The target is a ricin B lectin domain-containing protein from Rhizoctonia solani.

Target sequence: MPSLQNGIYRIKSRASQSQSGNQLFVGVDNSQRRGQRSGHIKEGTPIVLVRKEKITKVEVKNAGGDNYRMMFISQEASGMNLGCEKDNLQKNNKVFVTKQDVEWAIDQGSQQNCYHVQVRESGMYLTVPQNAKENTQLKLEQLKGEEGQEWEFELIERED

Starting minibinder: DTDLSDPELDKFIAVLRRYLRKARRRRARAGGARRKRLTDLVRMLETNLRPFEKIRRRRRAAAQ

The two are predicted to dock like this:
């Protein structure tokens, strides 16, 4: 059976907390949009850690086995994907908004409610950088067994 | 505006419309706190969907 049901999720980091102790989530860098309700987000926009109020919601949809596509459904990045330069990970290990189709292998993490998130068949895992805080861009690294590679997927709404 | 092409935009709109239809059906059958949560979900989906439908209408008009 697939690890996750198709649906809309918040993606929560197990490793990082804001200065106030609040947990941090996957979001899109919208720092240049201060004071505006919506805006145009371009391909290449960094995917960063954000507070709960700034979460970018993600549709997670099975692409076969434990592989998934992850598409943003928030207005800023809506219709574009959580992605990377998958054919060039050695030179560019950053995670950013893209229109390119990227498949992610999502499998059991160290605990039942946690997952490892890997670019399909790459050995490169979604990672919170060392000393990360709010607005730190996420990156891809080999699996290291650390909390910075442990993710919770909080279901908002199932597709079915 | 958006970086999505017309086909990509149509696909995205269809995805959000499916979720919105489901959320509206569930809201109609729900009461109490569940209904309130589903109302919030419906509003979120509508808020995200409306600007993209507007963009698509403008693009179709420009192509005539």
């Amino acid at each position: 059976m697939p690890s996750l049901q198709n649906g809309i999720y918040r993606i929560k980091s197990r490793a990082s907390q804001s200065q106030s102790g609040n947990q941090l989530f996957v979001g899109v860098d919208n720092s240049q949009r201060r004071g505006q309700r919506s805006g145009h987000i371009k391909e290449g926009t960094p995917i960063v850690l954000v507070r709960k109020e700034k979460i970018t919601k993600v549709e997670v949809k099975n692409a076969g086995g434990d592989n998934y596509r992850m598409m943003f459904i928030s207005q800023e990045a809506s219709g574009m994907n959580l992605g990377c330069e998958k054919d060039n990970l050695q030179k560019n290990n950053k995670v950013f908004v893209t229109k390119q189709d990227v498949e992610w292998a999502i499998d059991q993490g160290s605990q039942q409610n946690c997952y490892h998130v890997q670019v399909r068949e790459s050995g490169m895992y979604l990672t919170v950088p060392q000393n990360a805080k709010e607005n730190t861009q996420l990156k891809l690294e080999q699996l290291k067994g650390e909390e910075g590679q442990e993710w919770e997927f909080e279901l908002i709404e199932r597709e079915d | 505006d958006t970086d999505l092409s017309d086909p990509e935009l149509d696909k995205f709109i269809a995805v959000l419309r499916r979720y919105l239809r489901k959320a509206r059906r569930r809201r109609a059958r729900a009461g109490g706190a569940r209904r309130k949560r589903l109302t919030d979900l419906v509003r979120m989906l509508e808020t995200n969907l409306r600007p993209f439908e507007k963009i698509r209408r403008r693009r179709r008009a420009a192509a005539q």

None of these binders has been made or assayed, so all structures and effects on binding are predictions.

## Round 1: F12→Y/V15→E

Both substitutions lie in helix 1 of the binder. F12 rests against target residues M71, I73, S78 and G79, while V15 only grazes E59 and M71. The pair is predicted to weaken binding greatly and is dropped. No reliable bound arrangement emerges, so there are no new contacts to inspect. A glutamate near the target's E59 may be repelled, but this round cannot separate the two changes.

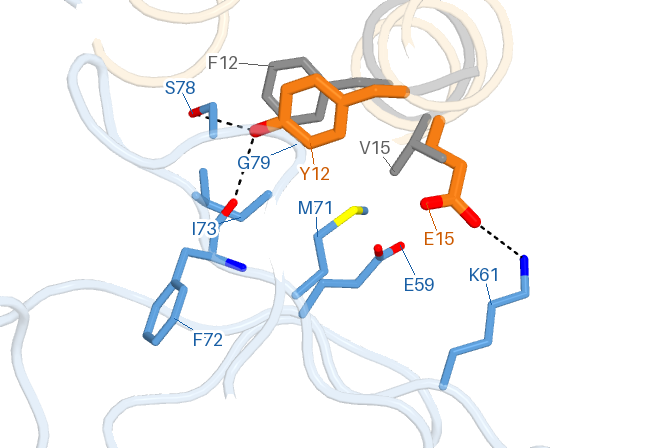
F12→Y/V15→E, with old side chains in gray, new ones in orange, and target residues, including E59, M71, I73 and S78, in blue. Dashes in these pictures mark polar contacts in a single prediction; only those that persist from model to model count as bonds in the text.

## Round 2: Y19→T/L41→K

Binder Y19, in helix 1, covers the target's G7, I8, E157 and E159 and hydrogen-bonds to E59. L41, in helix 2, also leans on E157. The variant scores far below the starting design, which stays. The binder docks differently, with T19 against target D107 and K41 forming salt bridges to D66 and D107. Losing the ring plausibly removes an anchor at the original site.

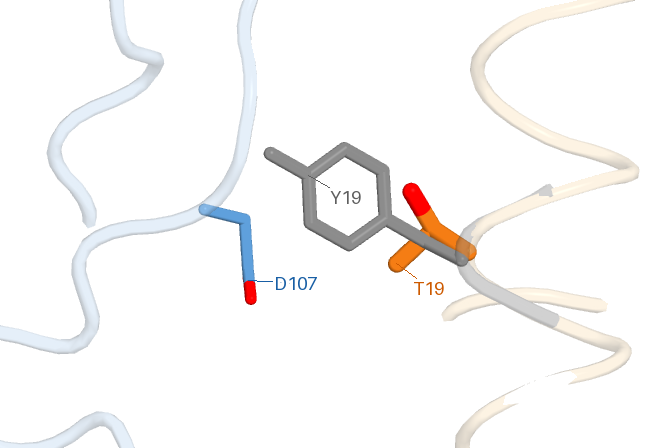
Y19→T near target D107, with the earlier binder superimposed on the variant.

## Round 3: L4→E/R18→P

L4, in the binder's N-terminal loop, contacts target G79 and K99, and R18 in helix 1 sits near the like-charged target K61. The modelled interface deteriorates sharply, and neither substitution is kept. The new residues make no lasting contacts, and binder D3 and E8 lose their bonds to K99. Proline lacks a backbone NH and may distort the helix, outweighing any relief from charge repulsion.

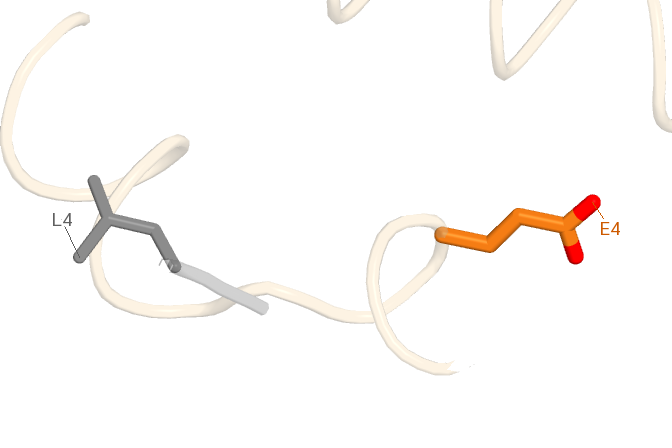
L4→E, with the earlier binder superimposed on the variant and no target residue near enough to draw.

## Round 4: L4→H/F12→L

Binder L4 lies against target G79 and K99, close to where F12 covers M71, I73, S78 and G79. Replacing both is computed to be unfavorable, so the starting design remains. H4 touches G79 and hydrogen-bonds to the S78 backbone, but L12 reaches only S78 and G79. The lost hydrophobic contact with M71 and I73 may cost more than the new polar bonding returns.

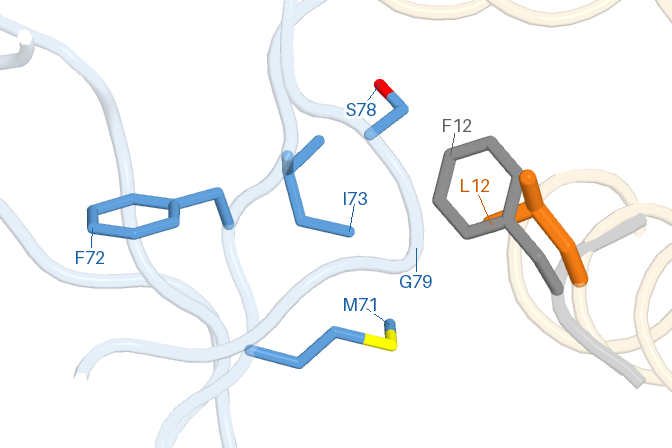
F12→L beside target M71, F72, I73, S78 and G79.

## Round 5: N48→I/F52→H

In binder helix 2, N48 hydrogen-bonds to the backbone of target Q75, and F52 sits against Q75 and S78. The modelled interface improves, making this the best design so far. I48 settles onto target I73 and S74, while H52 stays against S78 and hydrogen-bonds to it. Either could supply the gain, since a branched hydrocarbon suits I73 and an imidazole suits a serine hydroxyl.

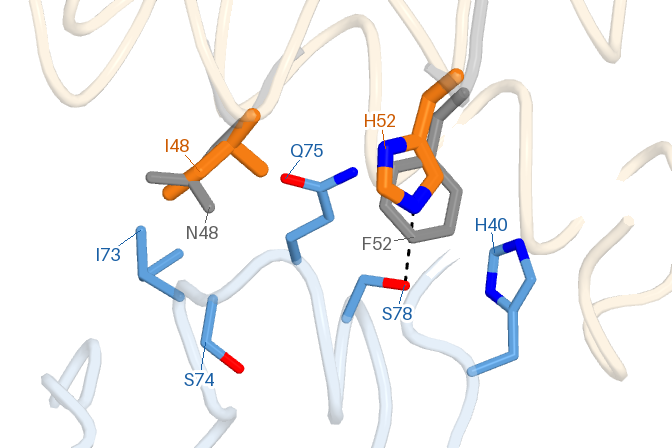
N48→I/F52→H with target H40, I73, S74, Q75 and S78.

## Round 6: D1→S/T47→S

The binder's first residue, D1, brushes target S38 and H40, and T47 in helix 2 just reaches Q75. Predicted binding is essentially unchanged, and the substitutions are not carried forward. S1 and S47 remain in marginal contact with H40 and Q75 respectively, which suggests that these small polar side chains contribute little.

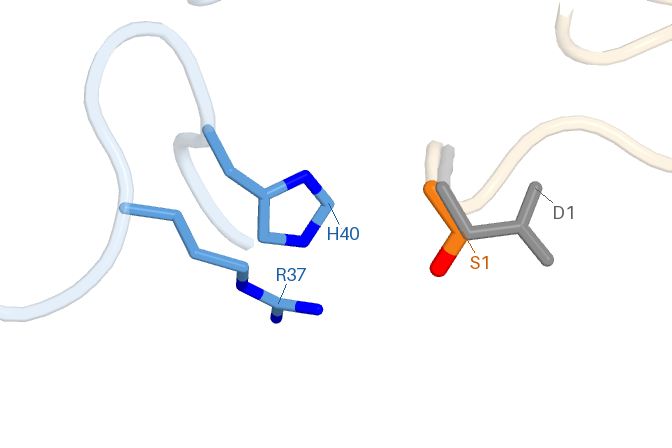
D1→S near target R37 and H40.

## Round 7: F12→Y/M44→F

In the best design so far, F12 contacts target M71, S78 and G79, and M44 in helix 2 contacts K57. These substitutions are expected to enhance affinity, and both are adopted. Y12 preserves the ring's contacts and adds a hydrogen bond to the backbone of target S74, while F44 spans K57 and I73. Both the added hydroxyl and the broader nonpolar surface may help. Since tyrosine is accommodated here, V15→E becomes the likelier cause of the loss in round 1.

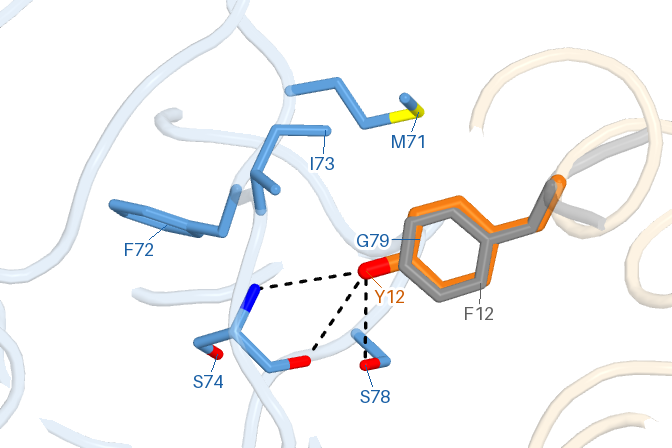
F12→Y among target M71, I73, S74, S78 and G79.

## Round 8: S5→Y/Y12→H

Binder loop residue S5 skims target K99. Y12 lies on M71, S78 and G79 and bonds to the S74 backbone. The variant scores far below the best design so far and is discarded. Y5 finds no stable partner, while H12 keeps the packing but hydrogen-bonds to S78 and the G79 backbone instead of S74. Binder D1 loses its bond to target H40, and D3 and E8 lose theirs to K99, so a disturbed N-terminal segment may explain part of the drop.

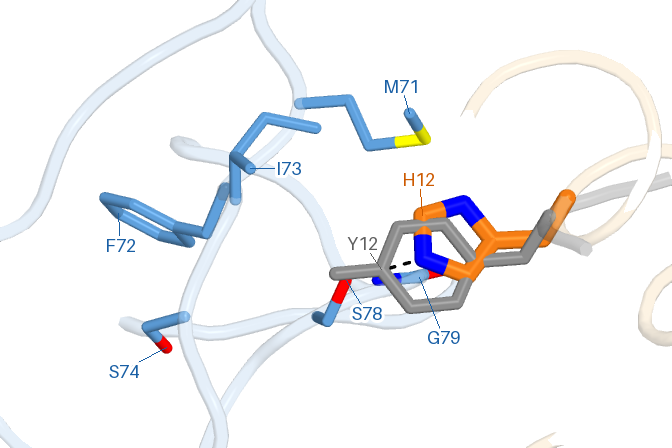
Y12→H with target M71, S74, S78 and G79.

## Round 9: D1→N/E8→I

The backbone of binder D1 hydrogen-bonds to target H40, and E8 in helix 1 forms a salt bridge with K99. Removing both acids is predicted to weaken binding, and the pair is set aside. N1 makes only glancing contact with target H40 and S78, as I8 does with G79. The missing salt bridge is a likely cause, although the bond to H40 disappears as well.

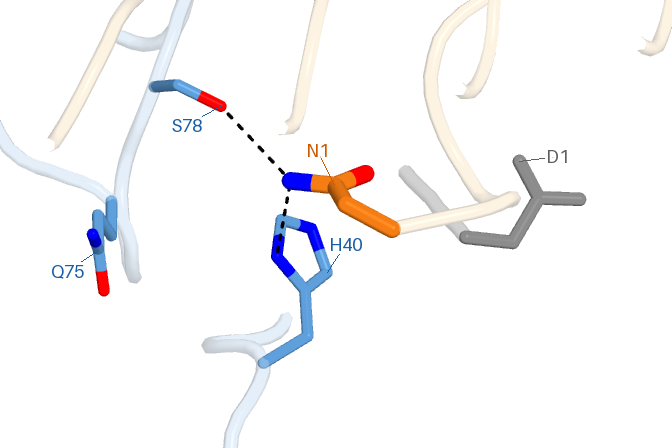
D1→N near target H40, Q75 and S78.

## Round 10: Y12→M/Y19→V

Both tyrosines of binder helix 1 change: Y12 from the target patch around M71 and S78, and Y19 from the one formed by G7, I8, E59 and E159. The combination is computed to be strongly unfavorable and is not kept. The binder cannot be placed on the target with confidence. Methionine and valine are hydrophobic, but presumably cannot replace a flat ring that also donates a hydrogen bond.

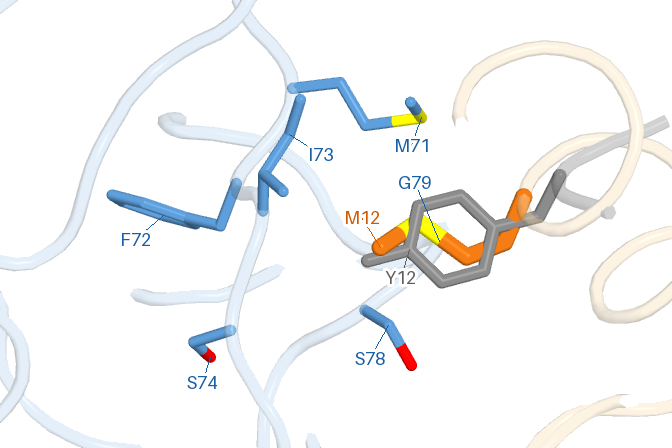
Y12→M with target M71, I73, S74, S78 and G79.

## Round 11: Y19→W/P51→Y

Binder Y19 covers target G7, I8 and E159 and bonds to E59, whereas P51 in helix 2 hardly reaches Q75. The variant scores above the best design so far and takes its place. W19 retains the tyrosine's contacts, including the hydrogen bond, and extends to target E157 and R158. Y51 lies against target I41 and Q75, and binder D3 gains contact with K42 and E43. The larger rings probably help by covering more surface, though their shares cannot be separated.

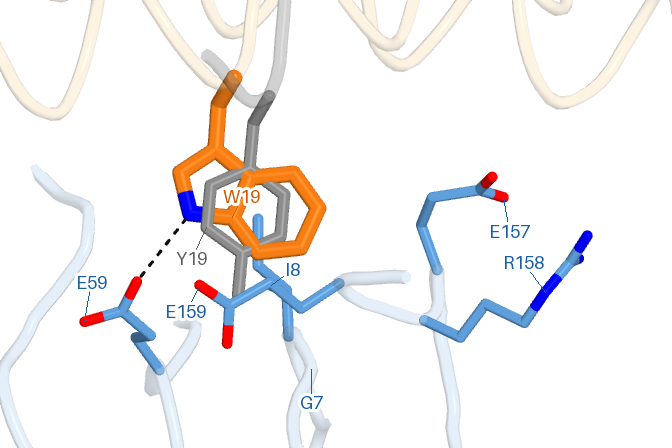
Y19→W beside target G7, I8, E59, E157, R158 and E159.

## Round 12: T2→I/I48→S

T2 in the binder loop touches target I41 and hydrogen-bonds to S78, while I48 rests on I73, S74 and Q75. Expected affinity stays about level, and the pair is not adopted. I2 lies against target H40 and bonds to it through the backbone, while S48 only grazes S74 and Q75. The contacts do not clearly explain why giving up the I48 packing has so little net effect.

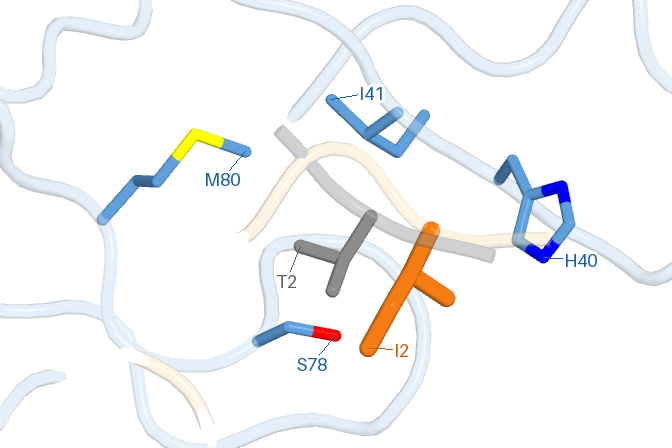
T2→I near target H40, I41, S78 and M80.

## Round 13: D1→F/L45→Y

Binder D1 shares a backbone hydrogen bond with target I41, and L45 in helix 2 lightly touches I73. These substitutions are expected to reduce affinity and are dropped. Y45 gains a hydrogen bond to target E157, but F1 merely brushes S38 and H40, and the binder loop loses packing against M80 and K99. A loosened N-terminus may outweigh the new bond.

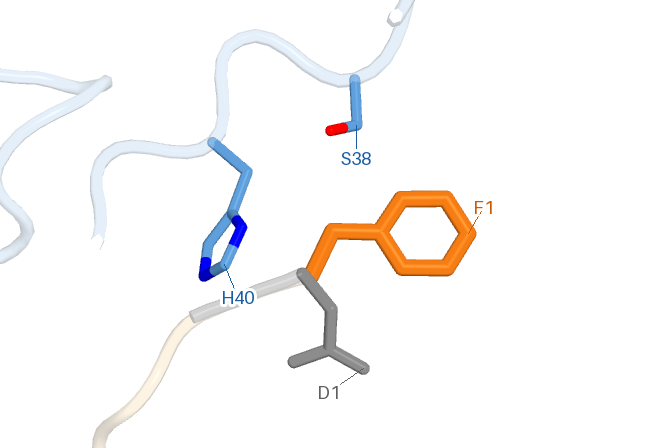
D1→F near target S38 and H40.

## Round 14: T2→F/Y12→S

Binder T2 contacts target I41 and S78. Y12 covers M71, S78 and G79, and in this design bonds to the backbones of F72 and S74. The modelled interface deteriorates, so T2 and Y12 stay. F2 leans on target H40, while S12 scarcely reaches S78 and G79. Serine has a hydroxyl too, but seems too short to deliver it to the same backbone groups or to cover M71.

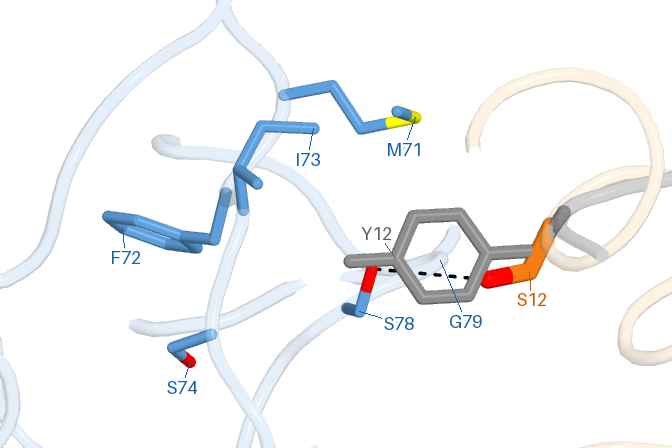
Y12→S with target M71, F72, S74, S78 and G79.

## Round 15: R34→K/T47→E

In binder helix 2, R34 forms a salt bridge with target E157 but also sits near the positive R158, and T47 lies at the fringe of Q75. The variant scores about the same as the best design so far, which is retained. K34 has no persistent contact, and E47 stays peripheral. Binder R37 now pairs with E157 and bonds to the backbone of target I156, which may compensate for the lost bridge.

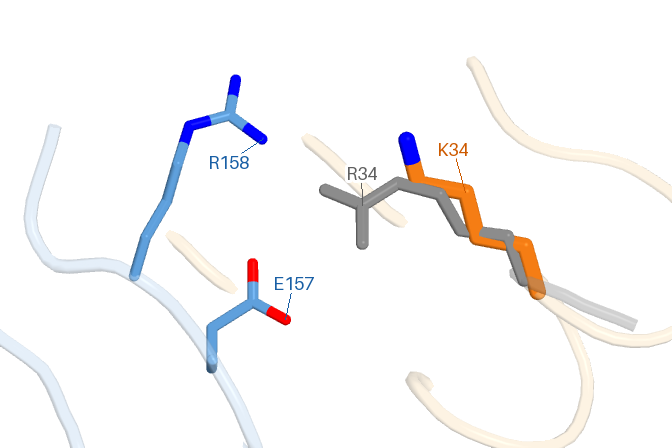
R34→K near target E157 and R158.

## Round 16: W19→R/F44→W

Binder W19 spans target G7, I8 and E157 to E159 and bonds to E59, while F44 rests on K57 and I73. Binding is predicted to weaken greatly, and the pair is rejected. No dependable complex is found. Arginine might seem suited to such acidic surroundings, but it probably cannot reproduce the packing of an indole. Crowding by W44 may also contribute.

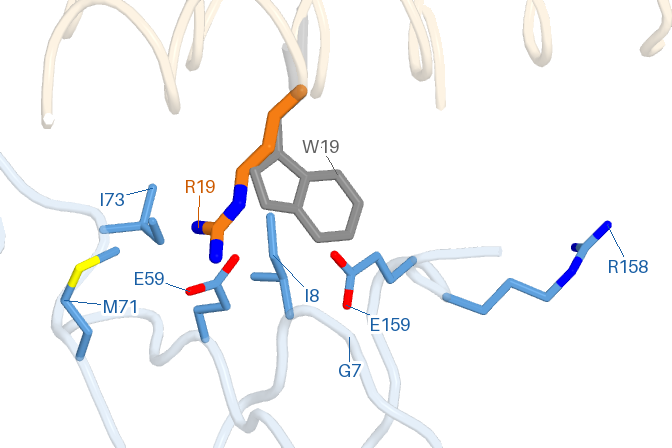
W19→R, superimposed on the earlier design, with target G7, I8, E59, R158 and E159.

## Round 17: K22→R/F44→Y

K22 in binder helix 1 hydrogen-bonds to the backbone of target E159, and F44 contacts K57 and I73. The substitutions are computed to be roughly neutral and are not kept. Both preserve the old contacts, with R22 adding packing against E159 and Y44 a hydrogen bond to the I73 backbone. Polar groups must shed water to bond, which may cancel the benefit here.

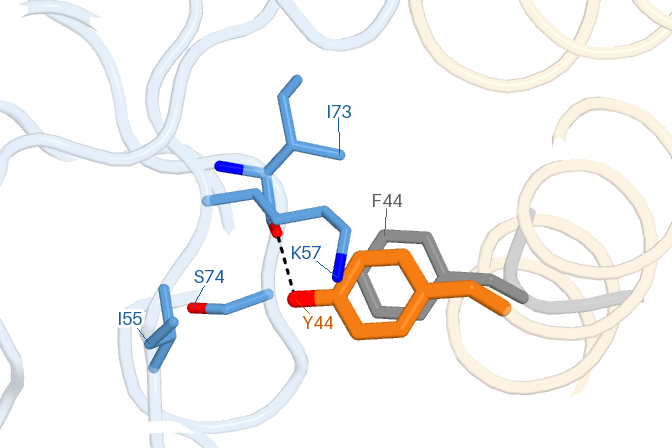
F44→Y beside target I55, K57, I73 and S74.

## Round 18: K22→R/Y51→I

Binder K22, bonded to the target's E159 backbone, now changes together with Y51, which lies on I41 and Q75. Predicted affinity holds about steady, and the best design so far stands. R22 behaves as in round 17. I51 keeps Q75 but loses I41, and binder Y12 loses its hydrogen bonds to the target backbone. Neither those bonds nor a ring at position 51 appears indispensable.

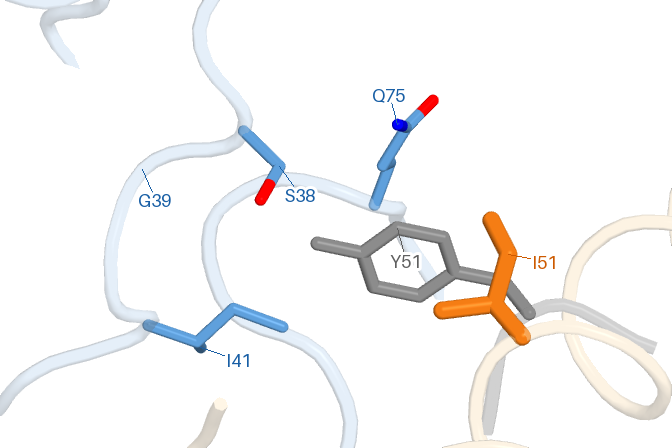
Y51→I near target S38, G39, I41 and Q75.

## Round 19: L4→P/W19→A

L4 in the binder loop touches target S78 and K99, and W19 covers the patch around I8, E59 and E157 to E159. The modelled interface deteriorates severely, and the variant is discarded. It has no trustworthy placement on the target. Alanine removes the whole ring, in keeping with an anchoring role for position 19, although proline may also constrain the loop unfavorably.

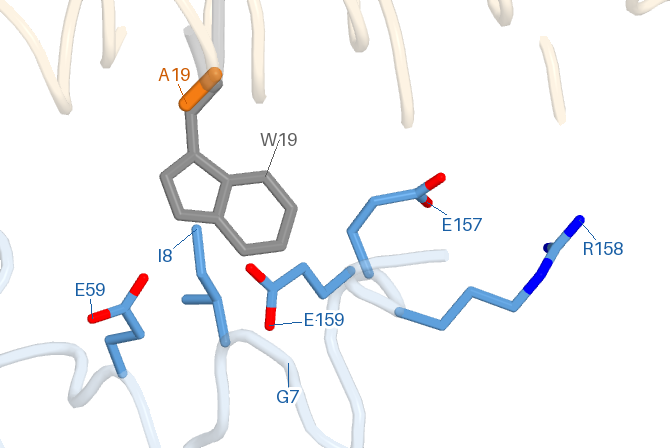
W19→A, superimposed on the earlier design, with target G7, I8, E59 and E157 to E159.

## What the predictions favor

The best design overall comes from round 11. It carries F12→Y/Y19→W/M44→F/N48→I/P51→Y/F52→H, scores far above the starting design and has a confidently predicted interface.

Final sequence: DTDLSDPELDKYIAVLRRWLRKARRRRARAGGARRKRLTDLVRFLETILRYHEKIRRRRRAAAQ

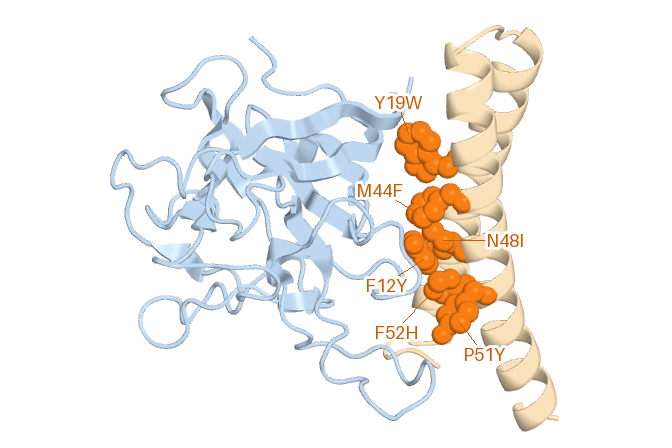
The final complex, with the target in pale blue, the binder in pale orange and side chains that differ from the start as orange spheres.

Because substitutions come in pairs, the preferences of single positions are inferred. The predictions most consistently favor large aromatic residues in binder helix 1. Position 19 suits tryptophan or tyrosine, lying over target G7 and I8 and hydrogen-bonding to E59. Position 12 suits tyrosine, or phenylalanine, against target M71, S78 and G79.

In helix 2, the favored combination places nonpolar F44 and I48 around target I73, Y51 against I41 and Q75, and the hydrogen-bonding H52 at S78. This face is more forgiving, as variants with Y44, S48 or I51 score about level. At the edges, the predictions favor complementary charge: binder E8 pairs with target K99, supported by D3 and L4 in the loop, while basic residues such as R26 and R34 meet target E157.

The changes to avoid are those that accompany predicted losses of affinity: a nonaromatic residue at binder position 19, a smaller side chain at 12, replacement of L4 or E8, an acid at 15, proline within helix 1, and possibly bulky rings at 1 and 5. An extra hydrogen bond does not reliably improve the modelled interface, and the gains come where packing extends while both aromatic anchors stay in place.